# Designing a minibinder against a DUF2958 domain-containing protein

The binder covered a patch of strands and loops, edged by short helices, on a DUF2958 domain-containing protein from Bacillota. This surface mixed hydrophobic side chains with acidic residues and exposed backbone groups. Every structure and outcome described here was computed, with no affinity measurements behind it.

Target sequence: MKLITKELEKLFEKYPIGSQDGLAGKAKVIAKFFNPTGVGTWIITEGNKLENGDYEMFGYCHLGDDEMAELGYVMLSELENLKLPFGLKVERDLYMPKDCDLIQAMKTTGITPPSYMLEDYEKEQNNDNMDYDY

Starting binder, 86 residues: MTREQARKRFNQKLFQANAKYMQRQKETYIEDLKEEDPNISEEELEERTSEYMNELARMSIEFGDYIFDLIYDGKGFGVKIEELEQ

Predicted complex (target, then binder):
């Protein structure tokens, strides 16, 4: 499966590295990549296309342990070079919700968001709820 | 913690997290063997299944070592968040 489509290329142009600084769990998701044979989920929120056609991507890397998961960088080629059983490769999630943010993507994946992201995310939800109709 | 201690802990956690996938892979392999040879002995079934699961475990370690080096060294642009805070 090709990991980067023309539609994703447009999203990467919209969300280059650094473009979503400070958004934490509210950052918009470009793509979710996953290992179909075991643990490994990469939820990507930012990225730059390099001269050689590779992508430098930034997102949340989760390898089956919520405590060790963190935001970080991953190259498209690093995902493509993973050796998996049965001749399989890293795949792209085709069923991501439109305009999904990082917290939403974590929850639909079964990942527990880190508490620092939840605290900021919950504060924004509470502020939104303070706007009552009279 | 040393790099080797961290790598060992990482691989142990990764192995634990993969346990349900490996169990499903084991069950599927056993079903395939019985379908190919309905008269397979329990001894042969266990021997072939053990060899298969050892190979899956070996591949899991290779996967874990590859990923660990990328994360721990900050290579492949896996820059840790603390570098951005400086």
């Amino acid at each position: 499966m090709k990991l980067i489509t023309k539609e994703l290329e447009k999203l990467f142009e919209k969300y280059p590295i650094g473009s979503q600084d400070g958004l934490a769990g509210k950052a918009k998701v470009i793509a979710k990549f996953f290992n179909p044979t075991g643990v490994g989920t990469w939820i990507i929120t930012e990225g730059n296309k390099l001269e050689n056609g590779d992508y430098e991507m930034f997102g949340y890397c989760h390898l089956g342990d919520d405590e060790m998961a963190e935001l970080g960088y991953v190259m498209l080629s690093e995902l493509e070079n993973l050796k998996l059983p049965f001749g399989l490769k890293v795949e792209r999630d085709l069923y991501m919700p439109k305009d999904c943010d990082l917290i939403q993507a974590m929850k639909t994946t079964g990942i527990t968001p880190p508490s620092y992201m939840l605290e900021d995310y919950e504060k924004e939800q509470n502020n939104d709820n303070m706007d009552y109709d009279y | 913690m040393t790099r080797e201690q961290a790598r060992k802990r990482f691989n142990q956690k990764l192995f634990q997290a993969n346990a349900k996938y490996m169990q499903r892979q084991k069950e599927t392999y056993i079903e395939d063997l019985k379908e190919e040879d309905p008269n397979i002995s329990e001894e042969e079934l266990e021997e072939r299944t053990s060899e298969y699961m050892n190979e899956l475990a070996r591949m899991s370690i290779e996967f874990g070592d590859y990923i660990f080096d990328l994360i721990y060294d900050g290579k492949g642009f896996g820059v840790k968040i603390e570098e951005l805070e400086q």

The binder's first helix lay along the target's Thr37–Val39 and Leu63–Asp65 loops, and its second ran from the target's Phe86 past Leu82 to Glu78. A tail loop followed, meeting the target strand at Tyr73. Each variant was built on and compared with the baseline, meaning the best design up to that point.

## The helices and the start of the tail

The first variant combined K13D and L56Q and was predicted to be very harmful. No reliable bound structure emerged. The binder's Lys13 had formed a salt bridge with the target's Asp65 and touched its Met68, while the binder's Leu56 had rested on the target's Pro85 and Phe86. Aspartate probably introduced repulsion, and glutamine put a polar group on a hydrophobic patch. Either could have been responsible.

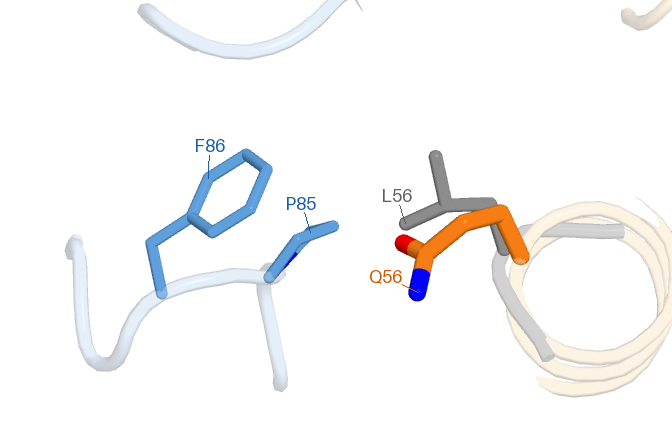
L56Q beside the target's Pro85 and Phe86, overlaid on the baseline's pose, with the old side chain gray, the new one orange and target residues blue. These views use one predicted model apiece and draw its polar contacts as dashes; the discussion ignores those that don't recur across predictions.

A17L with E62N was also expected to hurt badly, leaving the binder's placement uncertain. In the first helix, Ala17 had sat against the target's Gly64, and in the second, Glu62 had paired with the target's Lys83. Asparagine removed the charge for that pairing and leucine added bulk, but their effects could not be separated.

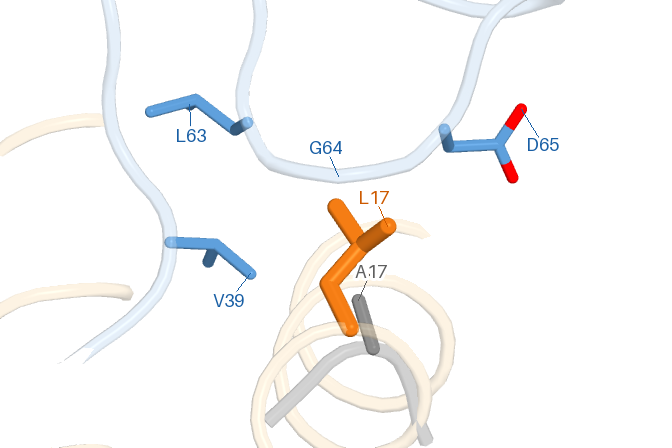
A17L overlaid on the baseline's pose, with the target's Val39, Leu63, Gly64 and Asp65.

K75R, in the binder's tail, was predicted to be helpful. Lysine had only grazed the target's Glu78, whereas arginine formed a salt bridge with it and leaned on the target's Met75. The longer reach and broad guanidinium group probably made the carboxylate easier to engage. This variant became the baseline.

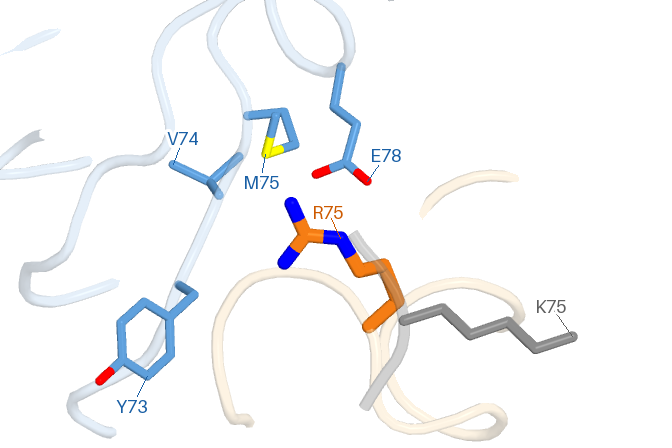
K75R with the target's Tyr73, Val74, Met75 and Glu78.

On its own, Y66F was expected to do great harm, and the complex could no longer be modelled with confidence. Tyr66, in the binder's second helix, had hydrogen-bonded to the backbone of the target's Glu78 and rested against its Leu82. Phenylalanine kept the ring but lacked the hydroxyl, which suggested that this hydrogen bond was an important anchor.

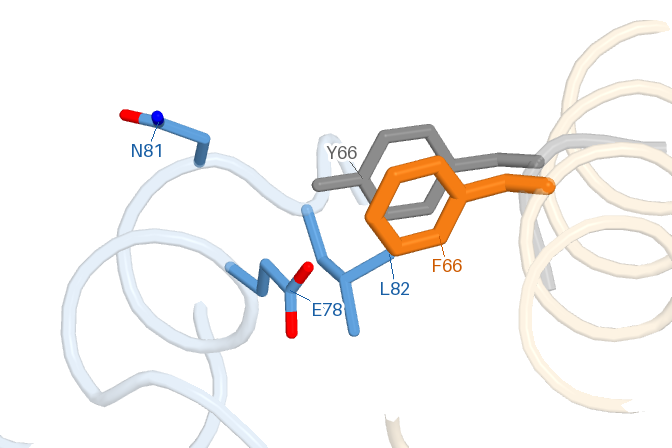
Y66F near the target's Glu78, Asn81 and Leu82.

M59V, in the same helix, was predicted to hurt. Methionine had lain across the target's Lys83, Leu84 and Pro85, and valine reached only the last two. The binder's Phe77 gained contact with the target's Leu79, while its Gln25 lost a hydrogen bond to the backbone of the target's Thr37. Valine's branching close to the backbone may have suited the helix poorly, though the contacts gave no clear cause.

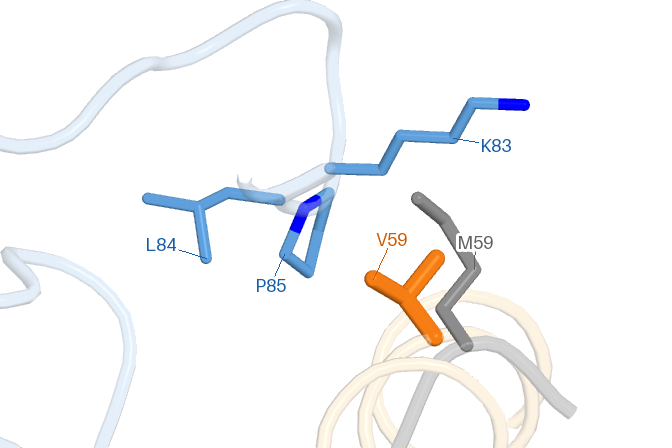
M59V against the target's Lys83, Leu84 and Pro85.

## The tail and the hydrophobic contacts

Pairing R3E with F77P was predicted to be severely harmful, and no dependable pose remained. The binder's Arg3 had made no lasting target contact, but its Phe77 had nestled among the target's Trp42, Cys61, Gly72, Tyr73 and Val74. Proline restricts the backbone and lacks an amide hydrogen for pairing with a strand, making it the likelier cause, although it was not tried alone.

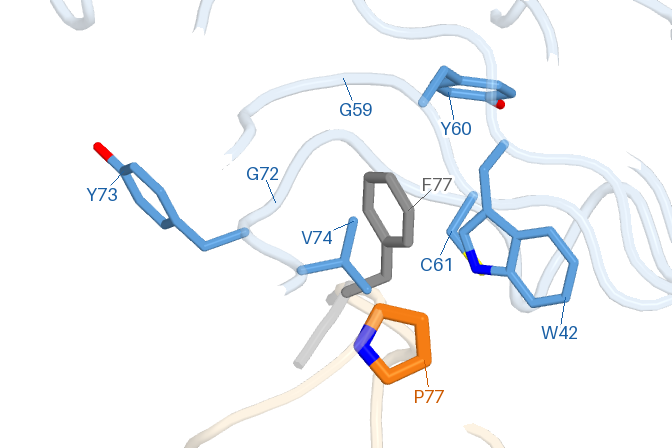
F77P among the target's Trp42, Cys61, Gly72, Tyr73 and Val74.

G78Y and V79W, neighbors in the binder's tail, were together expected to hurt. Glycine had merely skimmed the target, while tyrosine pressed against Trp42, Cys61, Leu63 and Val74. Tryptophan kept valine's contact with the target's Met68, hydrogen-bonded to its backbone and reached Leu63.

The binder's first helix changed its contacts too. Tyr21 gained hydrogen bonds to the target's Pro36 and Thr37 backbone but left Val39, Phe10 left the target's Met68, and Gln25 lost its bond to the target's Thr37. The large rings may have made their new contacts at the cost of the overall fit.

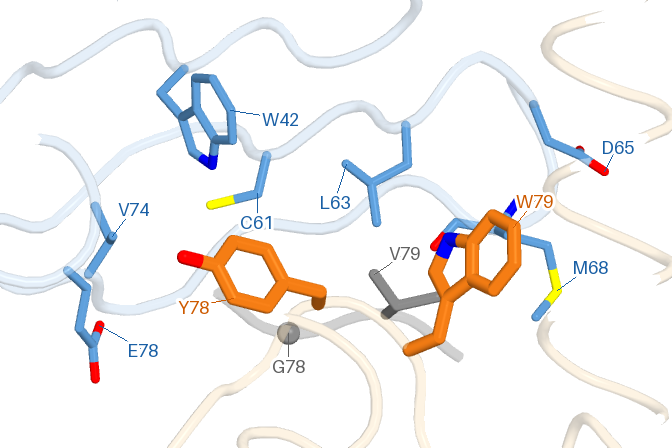
G78Y and V79W with the target's Trp42, Cys61, Leu63, Met68 and Val74.

For N18P with Y52I, the prediction was strongly harmful, with no trustworthy complex. The binder's Asn18 had touched the target's Val39 and hydrogen-bonded to its backbone, and the binder's Tyr52 had lain against the target's Phe86. Proline could not supply that bond and probably distorted the first helix, while isoleucine removed an aromatic partner from the second. Their shares of the damage were unknown.

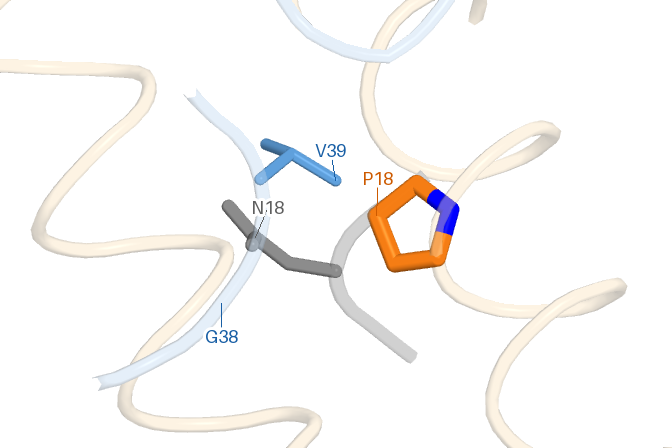
N18P next to the target's Gly38 and Val39.

L14K together with R75Q was likewise expected to hurt greatly, and the binder found no convincing position. Its Leu14 had sat on the target's Val39, an unpromising place for a charge. Glutamine gave up the charge with which the binder's Arg75 had paired with the target's Glu78, and may have lost the contact with its Met75. The starting binder had docked without that salt bridge, so its loss alone seemed an incomplete explanation.

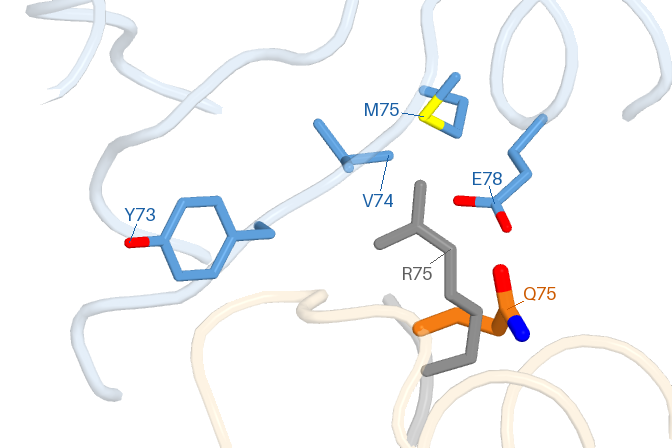
R75Q overlaid on the baseline's pose, near the target's Tyr73, Val74, Met75 and Glu78.

## Along the target's Thr37 loop

The combination of M22H and M59G was predicted to help. In the binder's first helix, Met22 had made no steady contact, whereas histidine hydrogen-bonded to the backbone of the target's Thr37 as the binder's Gln25 gave up its own bond there. Glycine at 59 surrendered most of methionine's packing on the target's Lys83–Pro85 stretch.

The binder's Glu55 now touched the target's Pro85, its Ala17 reached the target's Val39, and its Tyr21 traded Val39 for Thr37. The new hydrogen bond or a closer seating of the helices could have explained the gain. Both edits entered the baseline.

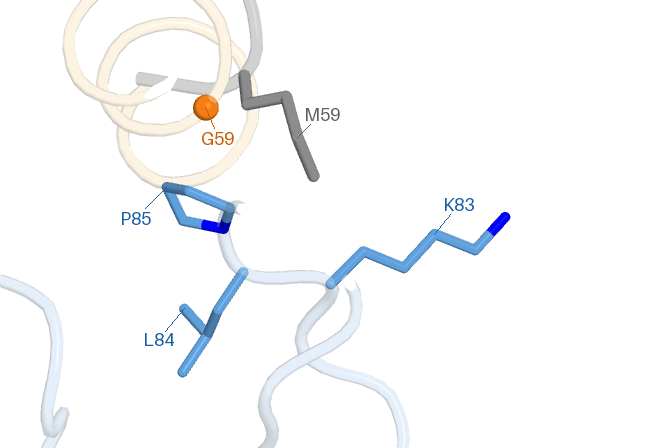
M59G beside the target's Lys83, Leu84 and Pro85.

Y21K with Q25L, both in the first helix, was expected to be helpful. Tyrosine had bonded to the backbone of the target's Pro36 and lain on Thr37 and Gly38. Lysine instead bonded to the backbone of the target's Asn35 and Gly38, still touching Gly38, probably because its flexible amine suited the loop's carbonyls. Leucine kept glutamine's contact with the target's Thr37, offering a nonpolar partner for its methyl group. Although the binder's Glu55 lost a hydrogen bond to the target's Phe86 backbone, the pair was carried forward.

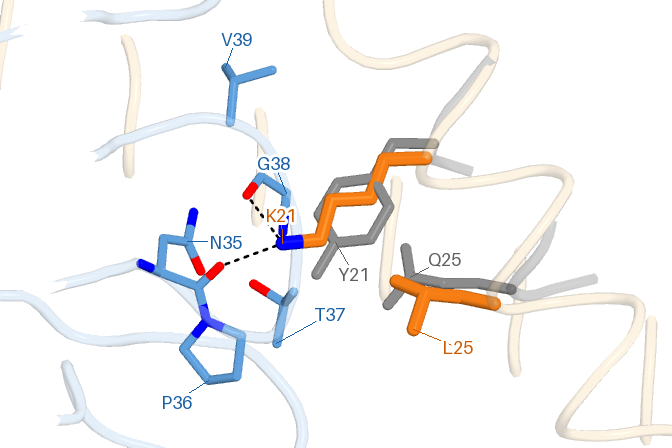
Y21K and Q25L along the target's Asn35, Pro36, Thr37, Gly38 and Val39.

## Around the target's Asp65, Tyr73 and Phe86

K13R with F77L was predicted to be harmless but no improvement, so the baseline stood. Arginine reproduced lysine's salt bridge to the target's Asp65 and its contact with Met68. Leucine lost phenylalanine's contacts with the target's Trp42 and Cys61, yet kept Val74 and the backbone hydrogen bond to Tyr73. That backbone pairing may have mattered more than the ring.

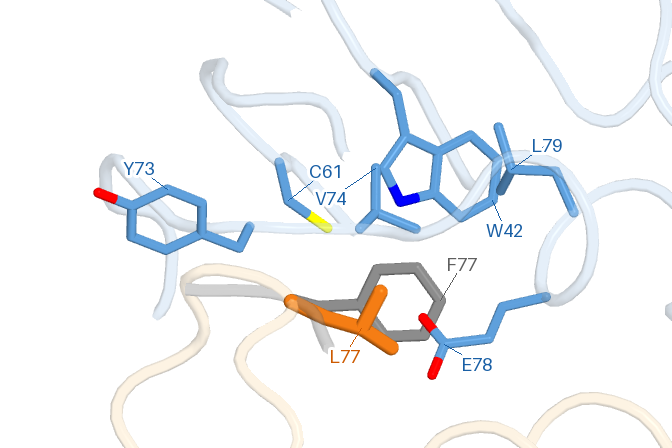
F77L with the target's Trp42, Cys61, Tyr73 and Val74.

D73A, in the binder's second helix, was expected neither to help nor to hurt and was not kept. Neither side chain touched the target steadily. Elsewhere, the binder's Leu14 gained the target's Leu63 and its Phe77 gained the target's Glu78, while its Ala17 and Ile67 lost packing and its Lys13 lost the salt bridge to the target's Asp65. That bridge therefore appeared dispensable here.

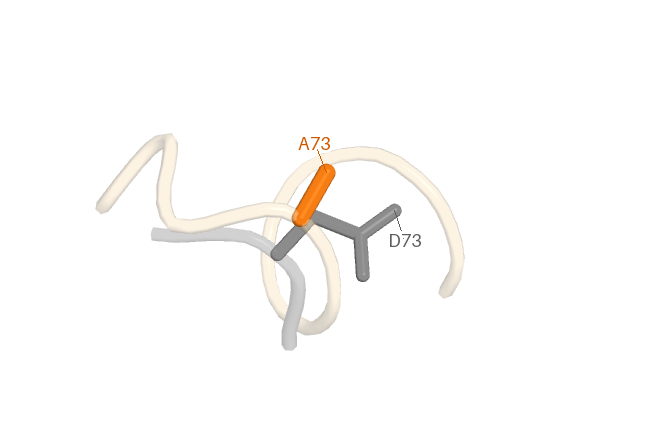
D73A, with no target residue near enough to be drawn.

Y52F was predicted to make little difference and was set aside. Both rings rested on the target's Phe86. Unlike the binder's Tyr66, its Tyr52 had made no hydrogen bond to the target, which probably explained why this hydroxyl could be spared.

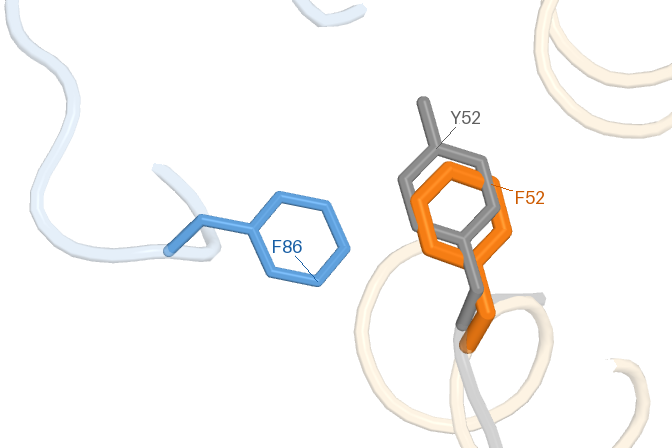
Y52F against the target's Phe86.

Combining K13R with Y52F was also expected to be harmless, without displacing the baseline. Arginine maintained the contacts with the target's Asp65 and Met68, phenylalanine stayed on the target's Phe86, and the binder's Phe63 picked up the target's Asn35. Each replacement preserved the chemistry its site seemed to use.

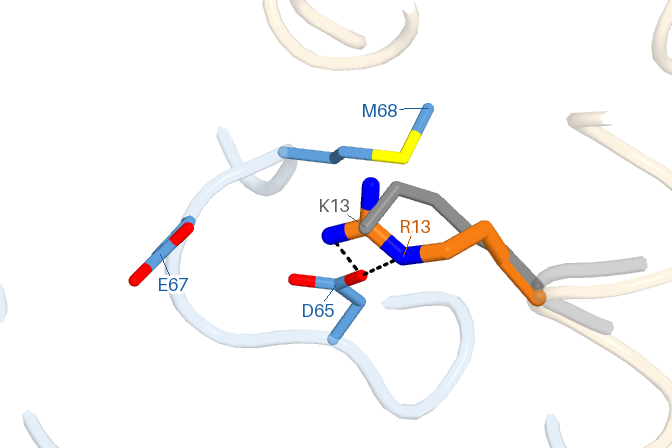
K13R with the target's Asp65, Glu67 and Met68.

K13R alongside G76I came out as neutral in the prediction, and neither edit was adopted. Arginine again held the target's Asp65 and Met68. In the tail, isoleucine, like glycine, only brushed the target around Tyr73 and Val74. The binder's Lys80 gained a hydrogen bond to the target's Glu67 backbone, while its Phe77 lost the target's Cys61.

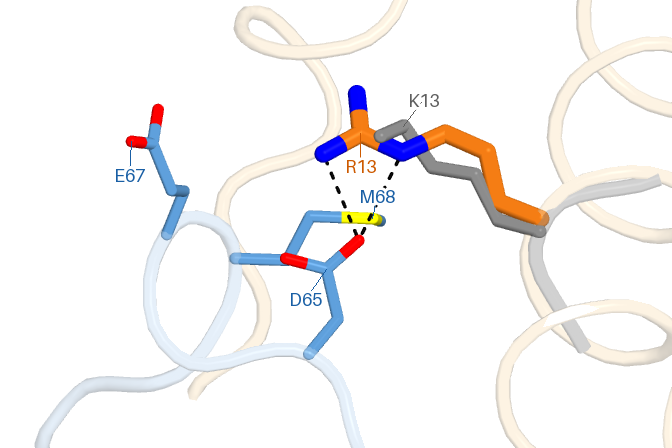
K13R near the target's Asp65, Glu67 and Met68.

## The tail and the middle of the first helix

N18Y with G78Y was expected to be highly harmful. Tyrosine at 18 still touched the target's Val39 but lost asparagine's hydrogen bond to its backbone. Tyrosine at 78 reached the target's Trp42, Cys61 and Val74 and bonded to its Glu78, but lost glycine's backbone pairing with the target's Glu70.

The binder's Phe63 gained the target's Val39, while its Ala17, Lys21 and Phe77 lost their links to the target's Val39, Asn35 and Trp42, respectively. Both variants containing G78Y had fared worse, hinting that a ring there crowded the tail, though neither isolated that edit.

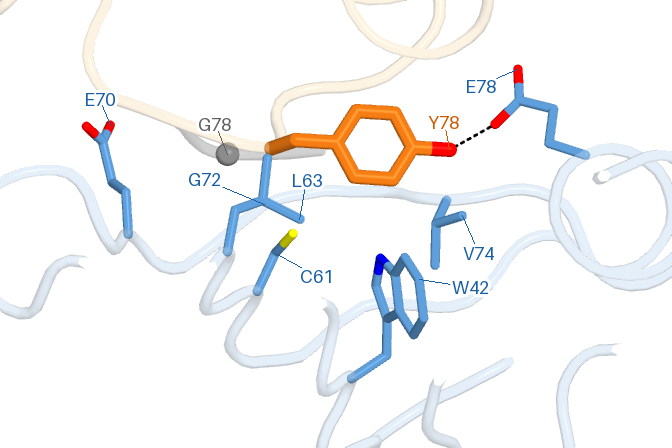
G78Y among the target's Trp42, Cys61, Glu70, Val74 and Glu78.

Alone, G76I was predicted to be harmless and was left out. Isoleucine settled against the target's Tyr73, which glycine had only grazed. This tail position evidently had room for a side chain, but the added contact brought no clear benefit.

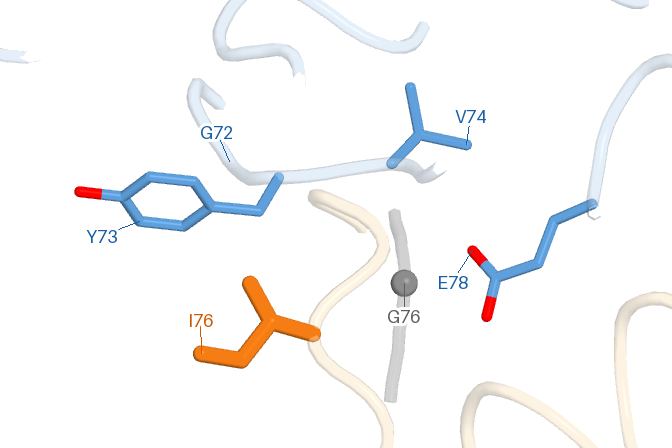
G76I beside the target's Gly72, Tyr73, Val74 and Glu78.

K13R with A17L was expected to have no appreciable effect, leaving the baseline unchanged. Arginine kept the salt bridge to the target's Asp65 but lost Met68, as did the binder's Glu83. Leucine retained alanine's contact with the target's Gly64 and exchanged Val39 for Asp65. This tolerance cast suspicion on E62N in the earlier A17L pair, although the baseline had changed since then.

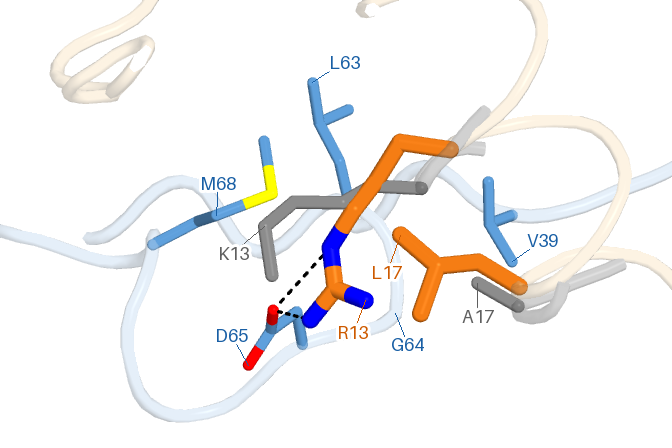
A17L and K13R with the target's Val39, Leu63, Gly64, Asp65 and Met68.

## The whole interface

The best design carried Y21K, M22H, Q25L, M59G and K75R. It was predicted to be far better than the start, and its interface was modelled with confidence.

Final sequence: MTREQARKRFNQKLFQANAKKHQRLKETYIEDLKEEDPNISEEELEERTSEYMNELARGSIEFGDYIFDLIYDGRGFGVKIEELEQ

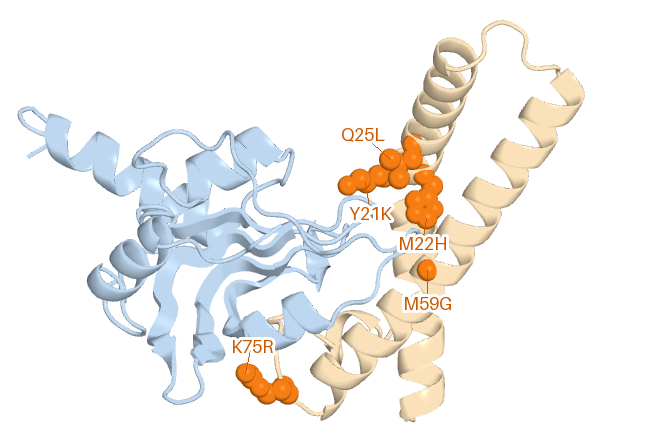
The final complex, with the target pale blue, the binder pale orange and side chains that differ from the start as orange spheres.

The predictions favored a binder that satisfied the target's exposed backbone. The binder's Asn18, Lys21 and His22 supplied hydrogen bonds to the target's Asn35–Val39 loop, with Leu25 resting alongside. The clearest single requirements were tyrosine at binder position 66, bonded to the backbone of the target's Glu78, and arginine at 75, paired with the same residue's side chain. The binder's Phe77, Gly78 and Lys80 paired backbone to backbone with the target's Tyr73, Glu70 and Met68.

The favored designs also kept nonpolar residues at binder positions 10, 14, 63, 67 and 79, facing the target's Val39, Trp42, Leu63, Met68 and Leu82, with an aromatic at 52 and leucine at 56 against its Phe86. Either lysine or arginine served at binder position 13, and leucine was tolerated at 17 and 77.

The predictions argued against phenylalanine at binder position 66 and valine at 59. On the weaker evidence of paired edits, they also disfavored proline at 18 or 77, large rings at 18, 78 or 79, an acid facing the target's Asp65, loss of the acid at binder position 62, and polar or charged replacements for the binder's Leu14 and Leu56. Overall, they favored preserving hydrogen bonds to the target's backbone over adding bulk.